# Shaping a minibinder against a Salipiger DUF2513 protein

The starting design is a 67-residue minibinder with three helices. Its second and third helices lie against a surface made mostly of loops on the target, a DUF2513 domain-containing protein from Salipiger.

Target sequence: MRRDDELIRQYMFEMEDSPEWVVWFMPDEGNEEEEAKYYHLRLLADEGFLQETGPNGCNFRITNAGHDFIGMMRDEGLWKQMKIRASTVVPRYGLRLLFEVGNAIVRNRLTELGVPLN

Starting binder sequence: SMSLKERGKEILERYAGTDDRDELIDMLDELNVLMAQFGAYDDADEEIVEAAMKAYRRARRRLRELQ

On binder helix 2, Asn32 and Met35 rest against target Trp24, Asn32 also hydrogen bonds to that residue's backbone, and Ala40 meets target Trp21 and Val22. Binder Ala44, in a loop, and Val49, on helix 3, touch target Pro55. Further along helix 3, Met53 and Tyr56 cover target Trp24 and Met26. Binder Arg60 forms salt bridges with target Asp28 and Glu34, and binder Arg64 pairs with the same aspartate.

All structures and binding effects described here are computed, not measured. Each step mutates the running best binder, which is replaced only when a variant is predicted to improve on it.

## Helices 2 and 3 around target Trp24

Step 1. What happens when Y56M exchanges an aromatic ring for a flexible chain?

Result: The mutation is predicted to be strongly deleterious. Binder Tyr56 lies against target Trp24 and Met26, and with methionine there the complex cannot be modelled reliably. Methionine is nonpolar too, so hydrophobic character alone appears insufficient at this position.

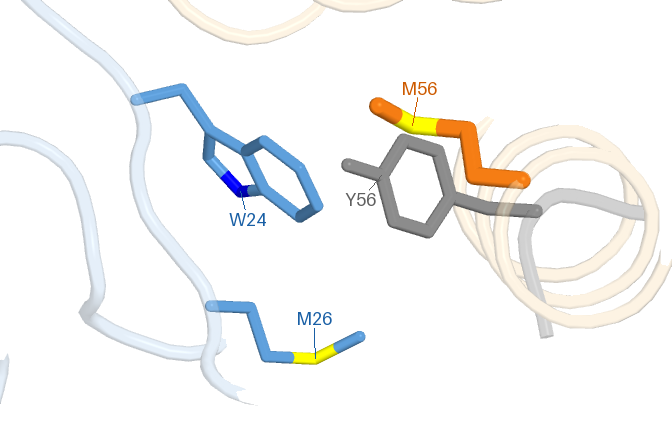
Y56M beside target Trp24 and Met26, with the old side chain in gray, the new one in orange and target residues in blue. Only one of the repeated predictions is pictured each time, with dashes for its possible hydrogen bonds; the description keeps to bonds found in a majority of the models.

Step 2. How does the binder fare with A36R+R60I?

Result: There is a large predicted loss. Binder Ala36 only grazes target Val22, Trp24 and Asn59, whereas Arg60 holds salt bridges to target Asp28 and Glu34. The variant has no dependable placement. Isoleucine cannot pair with acids, and arginine may crowd position 36, but the two effects cannot be separated.

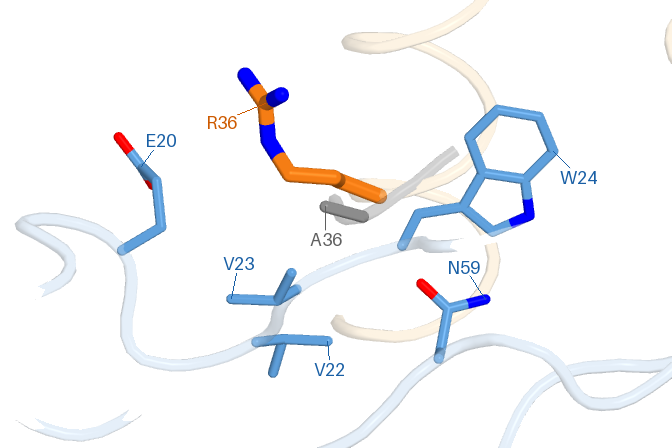
A36R among target Glu20, Val22, Val23, Trp24 and Asn59.

Step 3. What is the effect of two polar substitutions, G39Q+M53E?

Result: The variant is expected to be a weaker binder. Where glycine made little contact, binder Gln39 lies on target Thr53 and Gly54 and hydrogen bonds to the latter's backbone. Binder Glu53 keeps methionine's contacts with target Trp24 and Met26 and adds a hydrogen bond to target Asn56. Among other shifts, binder Ala40 leaves target Trp21 and Val22. That loss, or the cost of placing a charge against nonpolar side chains, may outweigh the new bonds.

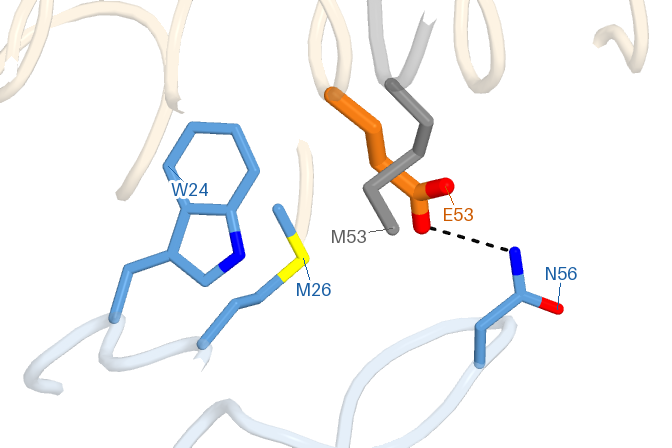
M53E with target Trp24, Met26 and Asn56.

Step 4. What follows when M35F+R60F puts a phenylalanine on each contacting helix?

Result: The pair is predicted to be strongly deleterious. Binder Met35 originally touches target Trp24, and Arg60 pairs with target Asp28 and Glu34. No trustworthy arrangement emerges for the variant. Losing the positive charge is a plausible cause, though a rigid ring at position 35 could also fit poorly.

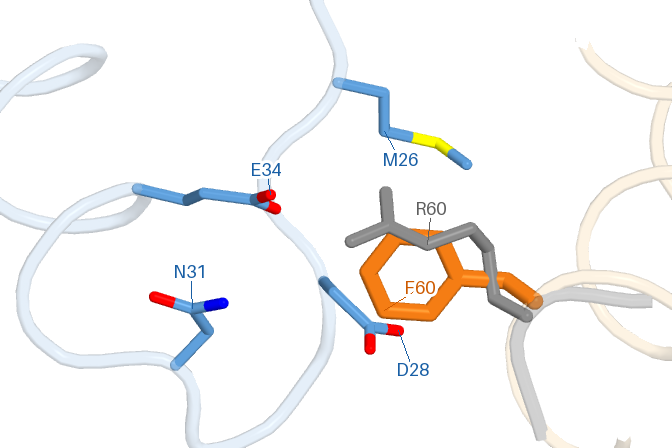
R60F, laid onto the earlier design's pose, near target Met26, Asp28, Asn31 and Glu34.

## The edges of the interface

Step 5. How does R7Q+A40K compare with the starting design?

Result: It brings a predicted gain and becomes the running best. Binder Lys40 keeps alanine's contacts with target Trp21 and Val22 and adds a salt bridge to target Glu20, while binder Phe38 settles against target Pro55. Position 7, on helix 1, has no consistent contact before or after. Lysine's nonpolar stem and charged tip make it the likelier contributor, although neither mutation is tested alone.

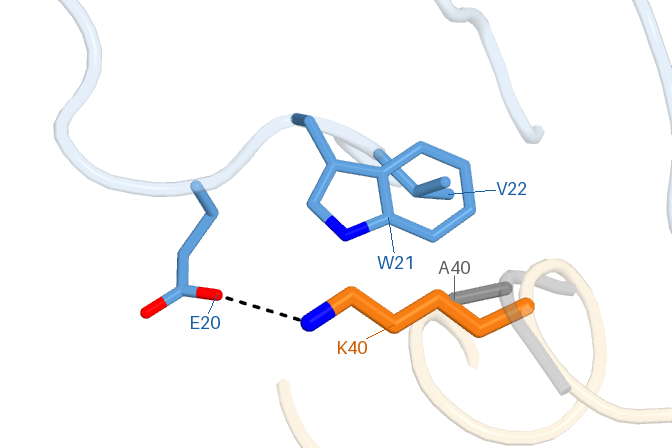
A40K with target Glu20, Trp21 and Val22.

Step 6. With R7Q+A40K carried forward, what does the charge reversal E46K do?

Result: It is predicted to be neutral and is not kept. Neither glutamate nor lysine at binder position 46 holds a lasting contact with the target, which probably explains why the charge matters little here.

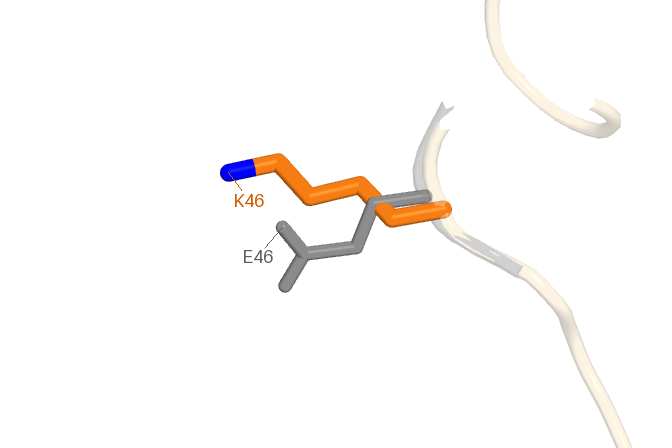
E46K, with no target residue near enough to be drawn.

Step 7. What comes of changing two aromatic residues through F38D+Y56F?

Result: The variant is expected to be a much weaker binder. In the running best, Phe38 touches target Pro55 and Tyr56 covers target Trp24 and Met26, but the variant cannot be placed with confidence. Aspartate brings charge to a nonpolar contact, and phenylalanine removes tyrosine's hydroxyl. Either could be responsible.

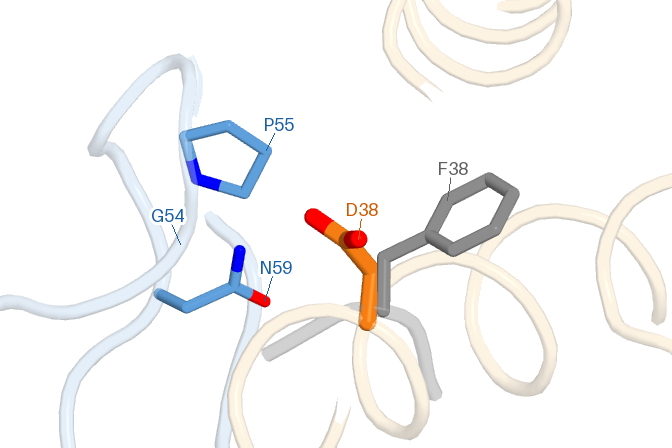
F38D near target Gly54, Pro55 and Asn59.

## Helix 3 and its neighbours along the target loops

Step 8. How does R64H affect the design?

Result: The mutation is predicted to be deleterious. Binder Arg64 forms a salt bridge with target Asp28, whereas His64 has no persistent partner. Histidine is shorter and mostly uncharged at neutral pH, so it probably lacks both the reach and the charge for this pairing.

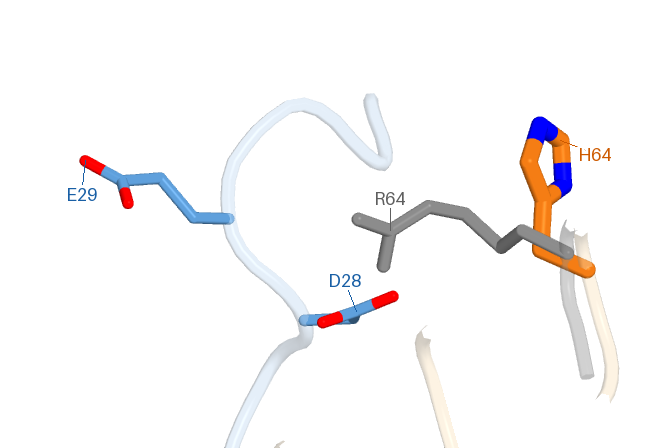
R64H near target Asp28 and Glu29.

Step 9. What happens when Y56D puts a small acid in place of the ring?

Result: The outcome is a predicted loss. Binder Asp56 still touches target Trp24 but gives up target Met26. Binder Arg60 trades its salt bridge with target Asp28 for a hydrogen bond to the backbone of target Met26, and binder Asn32 loses its packing against target Trp24. The ring seems useful for spanning both nonpolar residues. The contacts do not explain why aspartate costs less than methionine does.

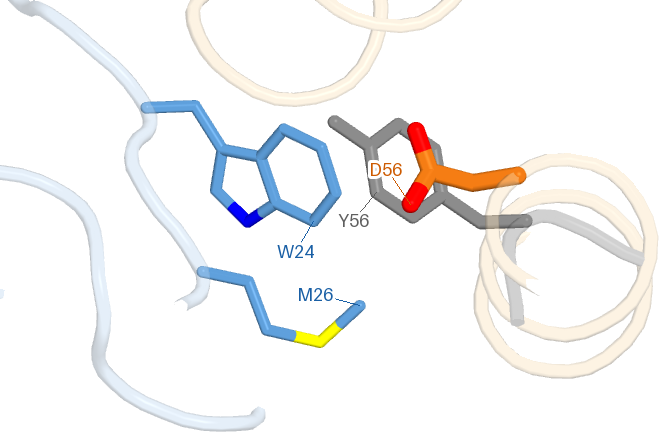
Y56D with target Trp24 and Met26.

Step 10. What is the effect of N32M+Y56F, which makes both positions less polar?

Result: The pair is predicted to be strongly deleterious. Binder Phe56 preserves the contacts with target Trp24 and Met26. Binder Met32 also stays against the tryptophan, but cannot make asparagine's hydrogen bond to its backbone. A new bond from binder Arg60 to the backbone of target Met26 evidently does not compensate. The missing amide or hydroxyl may matter, and since Y56F is never tested alone, its share is uncertain.

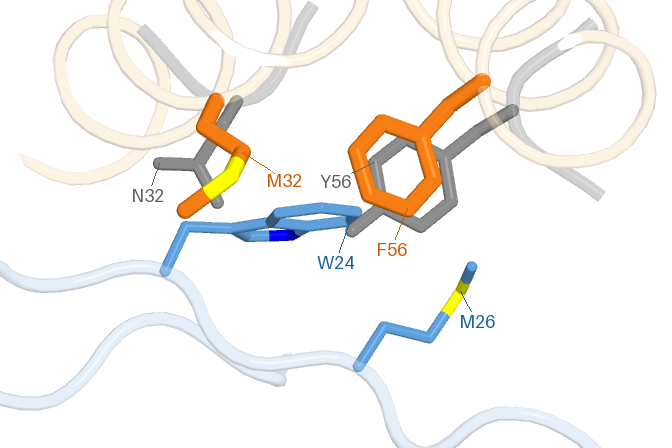
N32M+Y56F beside target Trp24 and Met26.

Step 11. How do the chemically conservative mutations V49I+R60K fare?

Result: They produce a large predicted loss. Binder Lys60 still touches target Asp28, but keeps a salt bridge only with target Glu34. Binder Ile49 stays on target Pro55 as valine does, while binder Phe38 and Ala44 come away from it. A backbone hydrogen bond between binder Met35 and target Asn59 also disappears. Arginine's broad charged group may bridge two acids better, and isoleucine's extra bulk may displace its neighbours.

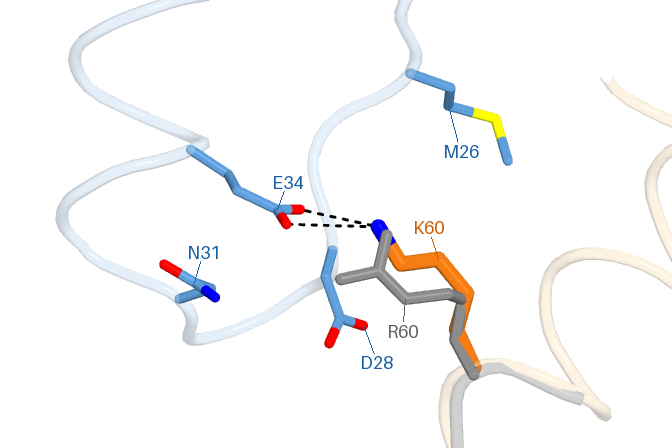
R60K with target Met26, Asp28, Asn31 and Glu34.

Step 12. What does Y56R+R64H do?

Result: The variant is expected to be a far weaker binder. It replaces both the ring over target Trp24 and Met26 and an arginine paired with target Asp28, and no reliable complex is found. R64H is already unfavorable alone, so the larger loss suggests that arginine at position 56 adds to the damage.

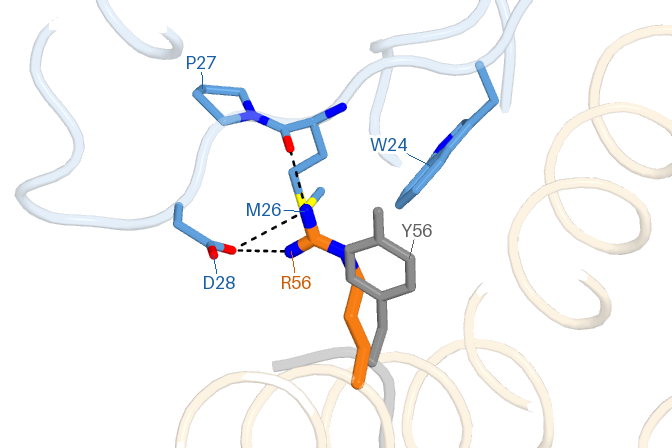
Y56R near target Trp24, Met26, Pro27 and Asp28.

Step 13. How does the design respond to Y56K+R60H, two mutations a helical turn apart?

Result: The predicted loss is large. The original residues contact target Trp24, Met26, Asp28 and Glu34, while the variant's position is too uncertain to assign contacts. Lysine lacks a flat ring and histidine lacks arginine's dependable charge, so both the nonpolar patch and the acidic one may be poorly served.

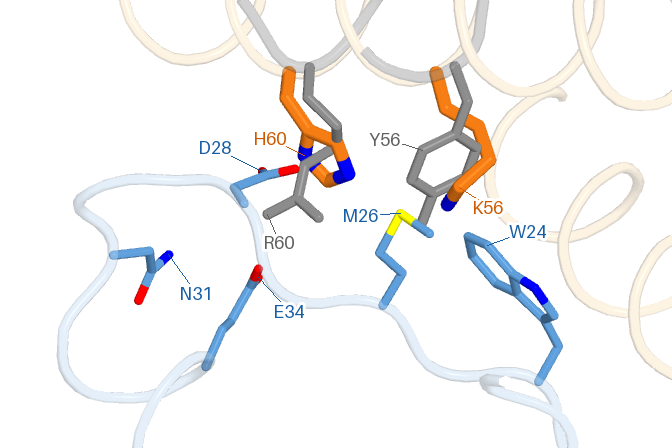
Y56K+R60H with target Trp24, Met26, Asp28, Asn31 and Glu34.

## Helix 2 and the adjoining loop

Step 14. What happens when F38V shrinks the side chain facing target Pro55?

Result: The mutation is predicted to be neutral, and the running best stays as it is. Binder Val38 still reaches the proline, although the backbone hydrogen bond between binder Met35 and target Asn59 is lost. A smaller nonpolar residue appears adequate here.

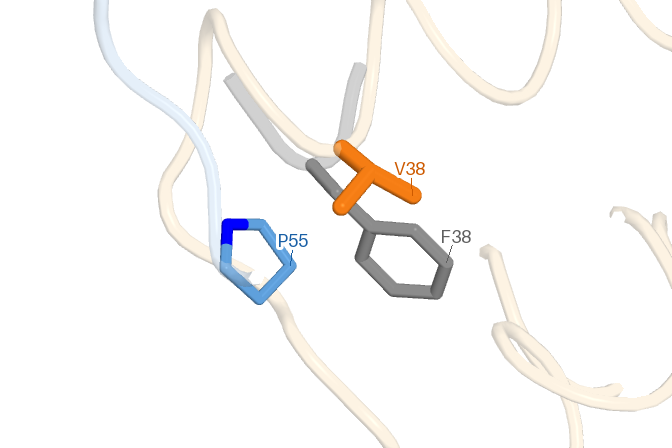
F38V beside target Pro55.

Step 15. What is the effect of enlarging a side chain with A36I?

Result: It is predicted to be beneficial and joins the running best. Where alanine only brushes the target, binder Ile36 sits against target Glu20 and Val22, and binder Met35 gains contact with target Asn56. The branched side chain probably fills space that alanine leaves empty. Binder Asn32 loses both its packing and its hydrogen bond with target Trp24, so those appear dispensable in this setting.

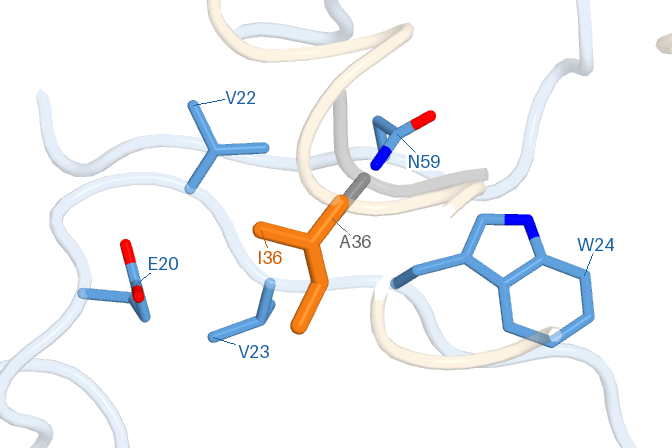
A36I among target Glu20, Val22, Val23, Trp24 and Asn59.

Step 16. With Ile36 in the binder, how does F38V+D42P fare?

Result: The variant is expected to be a stronger binder and becomes the running best. Binder Phe38 by now only skims target Gly54, and Val38 is similarly marginal near target Asn56 and Asn59. Binder Pro42 lightly touches target Gly54 and Pro55, where aspartate had no regular contact, and binder Ala44 leaves that proline. These contacts do not explain the gain. Proline may stiffen the binder's loop, but the neutral result for F38V precedes A36I, so D42P cannot take sole credit.

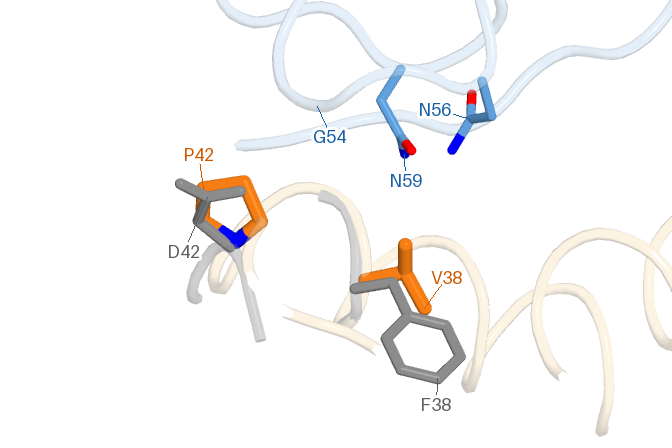
F38V+D42P near target Gly54, Asn56 and Asn59.

## Helix 3 opposite target Pro55 and Asn56

Step 17. What follows from shortening two side chains with V49A+E50D?

Result: The pair is predicted to be deleterious. Binder Val49 now makes only glancing contact with target Asn56, and Ala49 remains peripheral. Binder Asp50 hydrogen bonds to that asparagine, where glutamate had no stable partner, and binder Val38 and Glu46 gain contact with target Pro55. The added contacts leave the loss unexplained, though aspartate's low helix propensity could contribute.

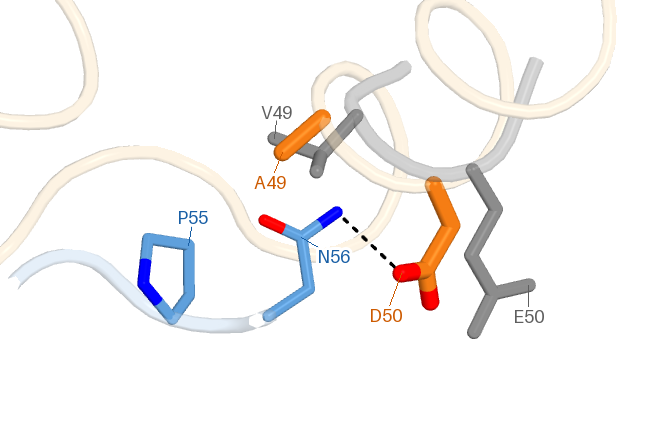
V49A+E50D with target Pro55 and Asn56.

Step 18. How does E46K+E50D compare with the running best?

Result: It gives a predicted loss. Binder Lys46 and Asp50 both hydrogen bond to target Asn56, whereas neither glutamate engages the target consistently. Such bonds may do little more than replace bonds to water. E50D is shared with the previous step and E46K is neutral in an earlier design, which casts suspicion on aspartate without isolating it.

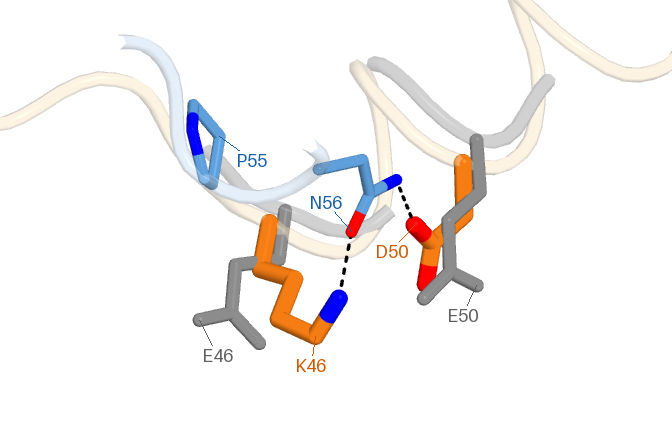
E46K+E50D with target Pro55 and Asn56.

## The whole interface

The overall best design comes from step 16 and carries R7Q+A36I+F38V+A40K+D42P. It is expected to be a much stronger binder than the starting design, and its interface is modelled with confidence.

Final binder sequence: SMSLKEQGKEILERYAGTDDRDELIDMLDELNVLMIQVGKYPDADEEIVEAAMKAYRRARRRLRELQ

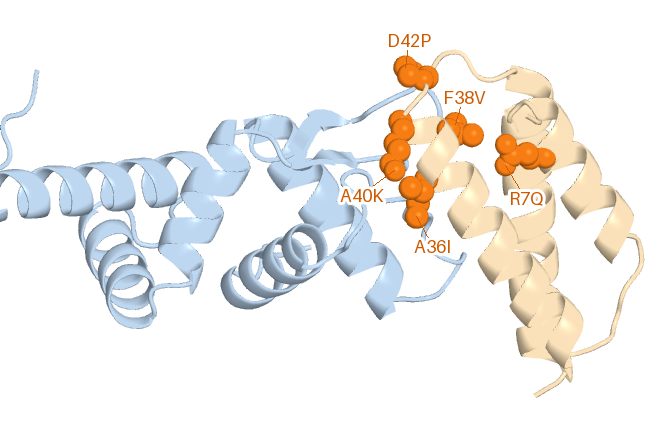
The final complex, with the target in pale blue, the binder in pale orange and side chains that differ from the start as orange spheres.

On binder helix 3, the predictions favor a nonpolar patch followed by positive charge. Tyr56 spans target Trp24 and Met26, with binder Met53 and Arg57 also resting on that methionine. Arg60 pairs with target Asp28 and Glu34, and Arg64 with target Asp28. Every variant that replaces binder Tyr56, Arg60 or Arg64 brings a predicted loss, although Arg60 is only ever changed alongside another residue.

On binder helix 2, they favor a branched nonpolar residue, isoleucine, at position 36 and probably lysine at 40, which pairs with target Glu20 while lying across target Trp21 and Val22. Binder Met35 contacts target Trp24 and Asn56, and backbone hydrogen bonds link it to target Asn59 and binder Gly39 to target Thr53. Valine at binder position 38 and proline at 42 are favored together.

The predictions argue against shortening or neutralizing the two salt-bridging arginines and against replacing the tyrosine. More tentatively, because the evidence comes from paired mutations, they disfavor aspartate at binder positions 38 and 50 and glutamate at 53. Extra hydrogen bonds to target Asn56 bring no predicted gain in any variant that adds them.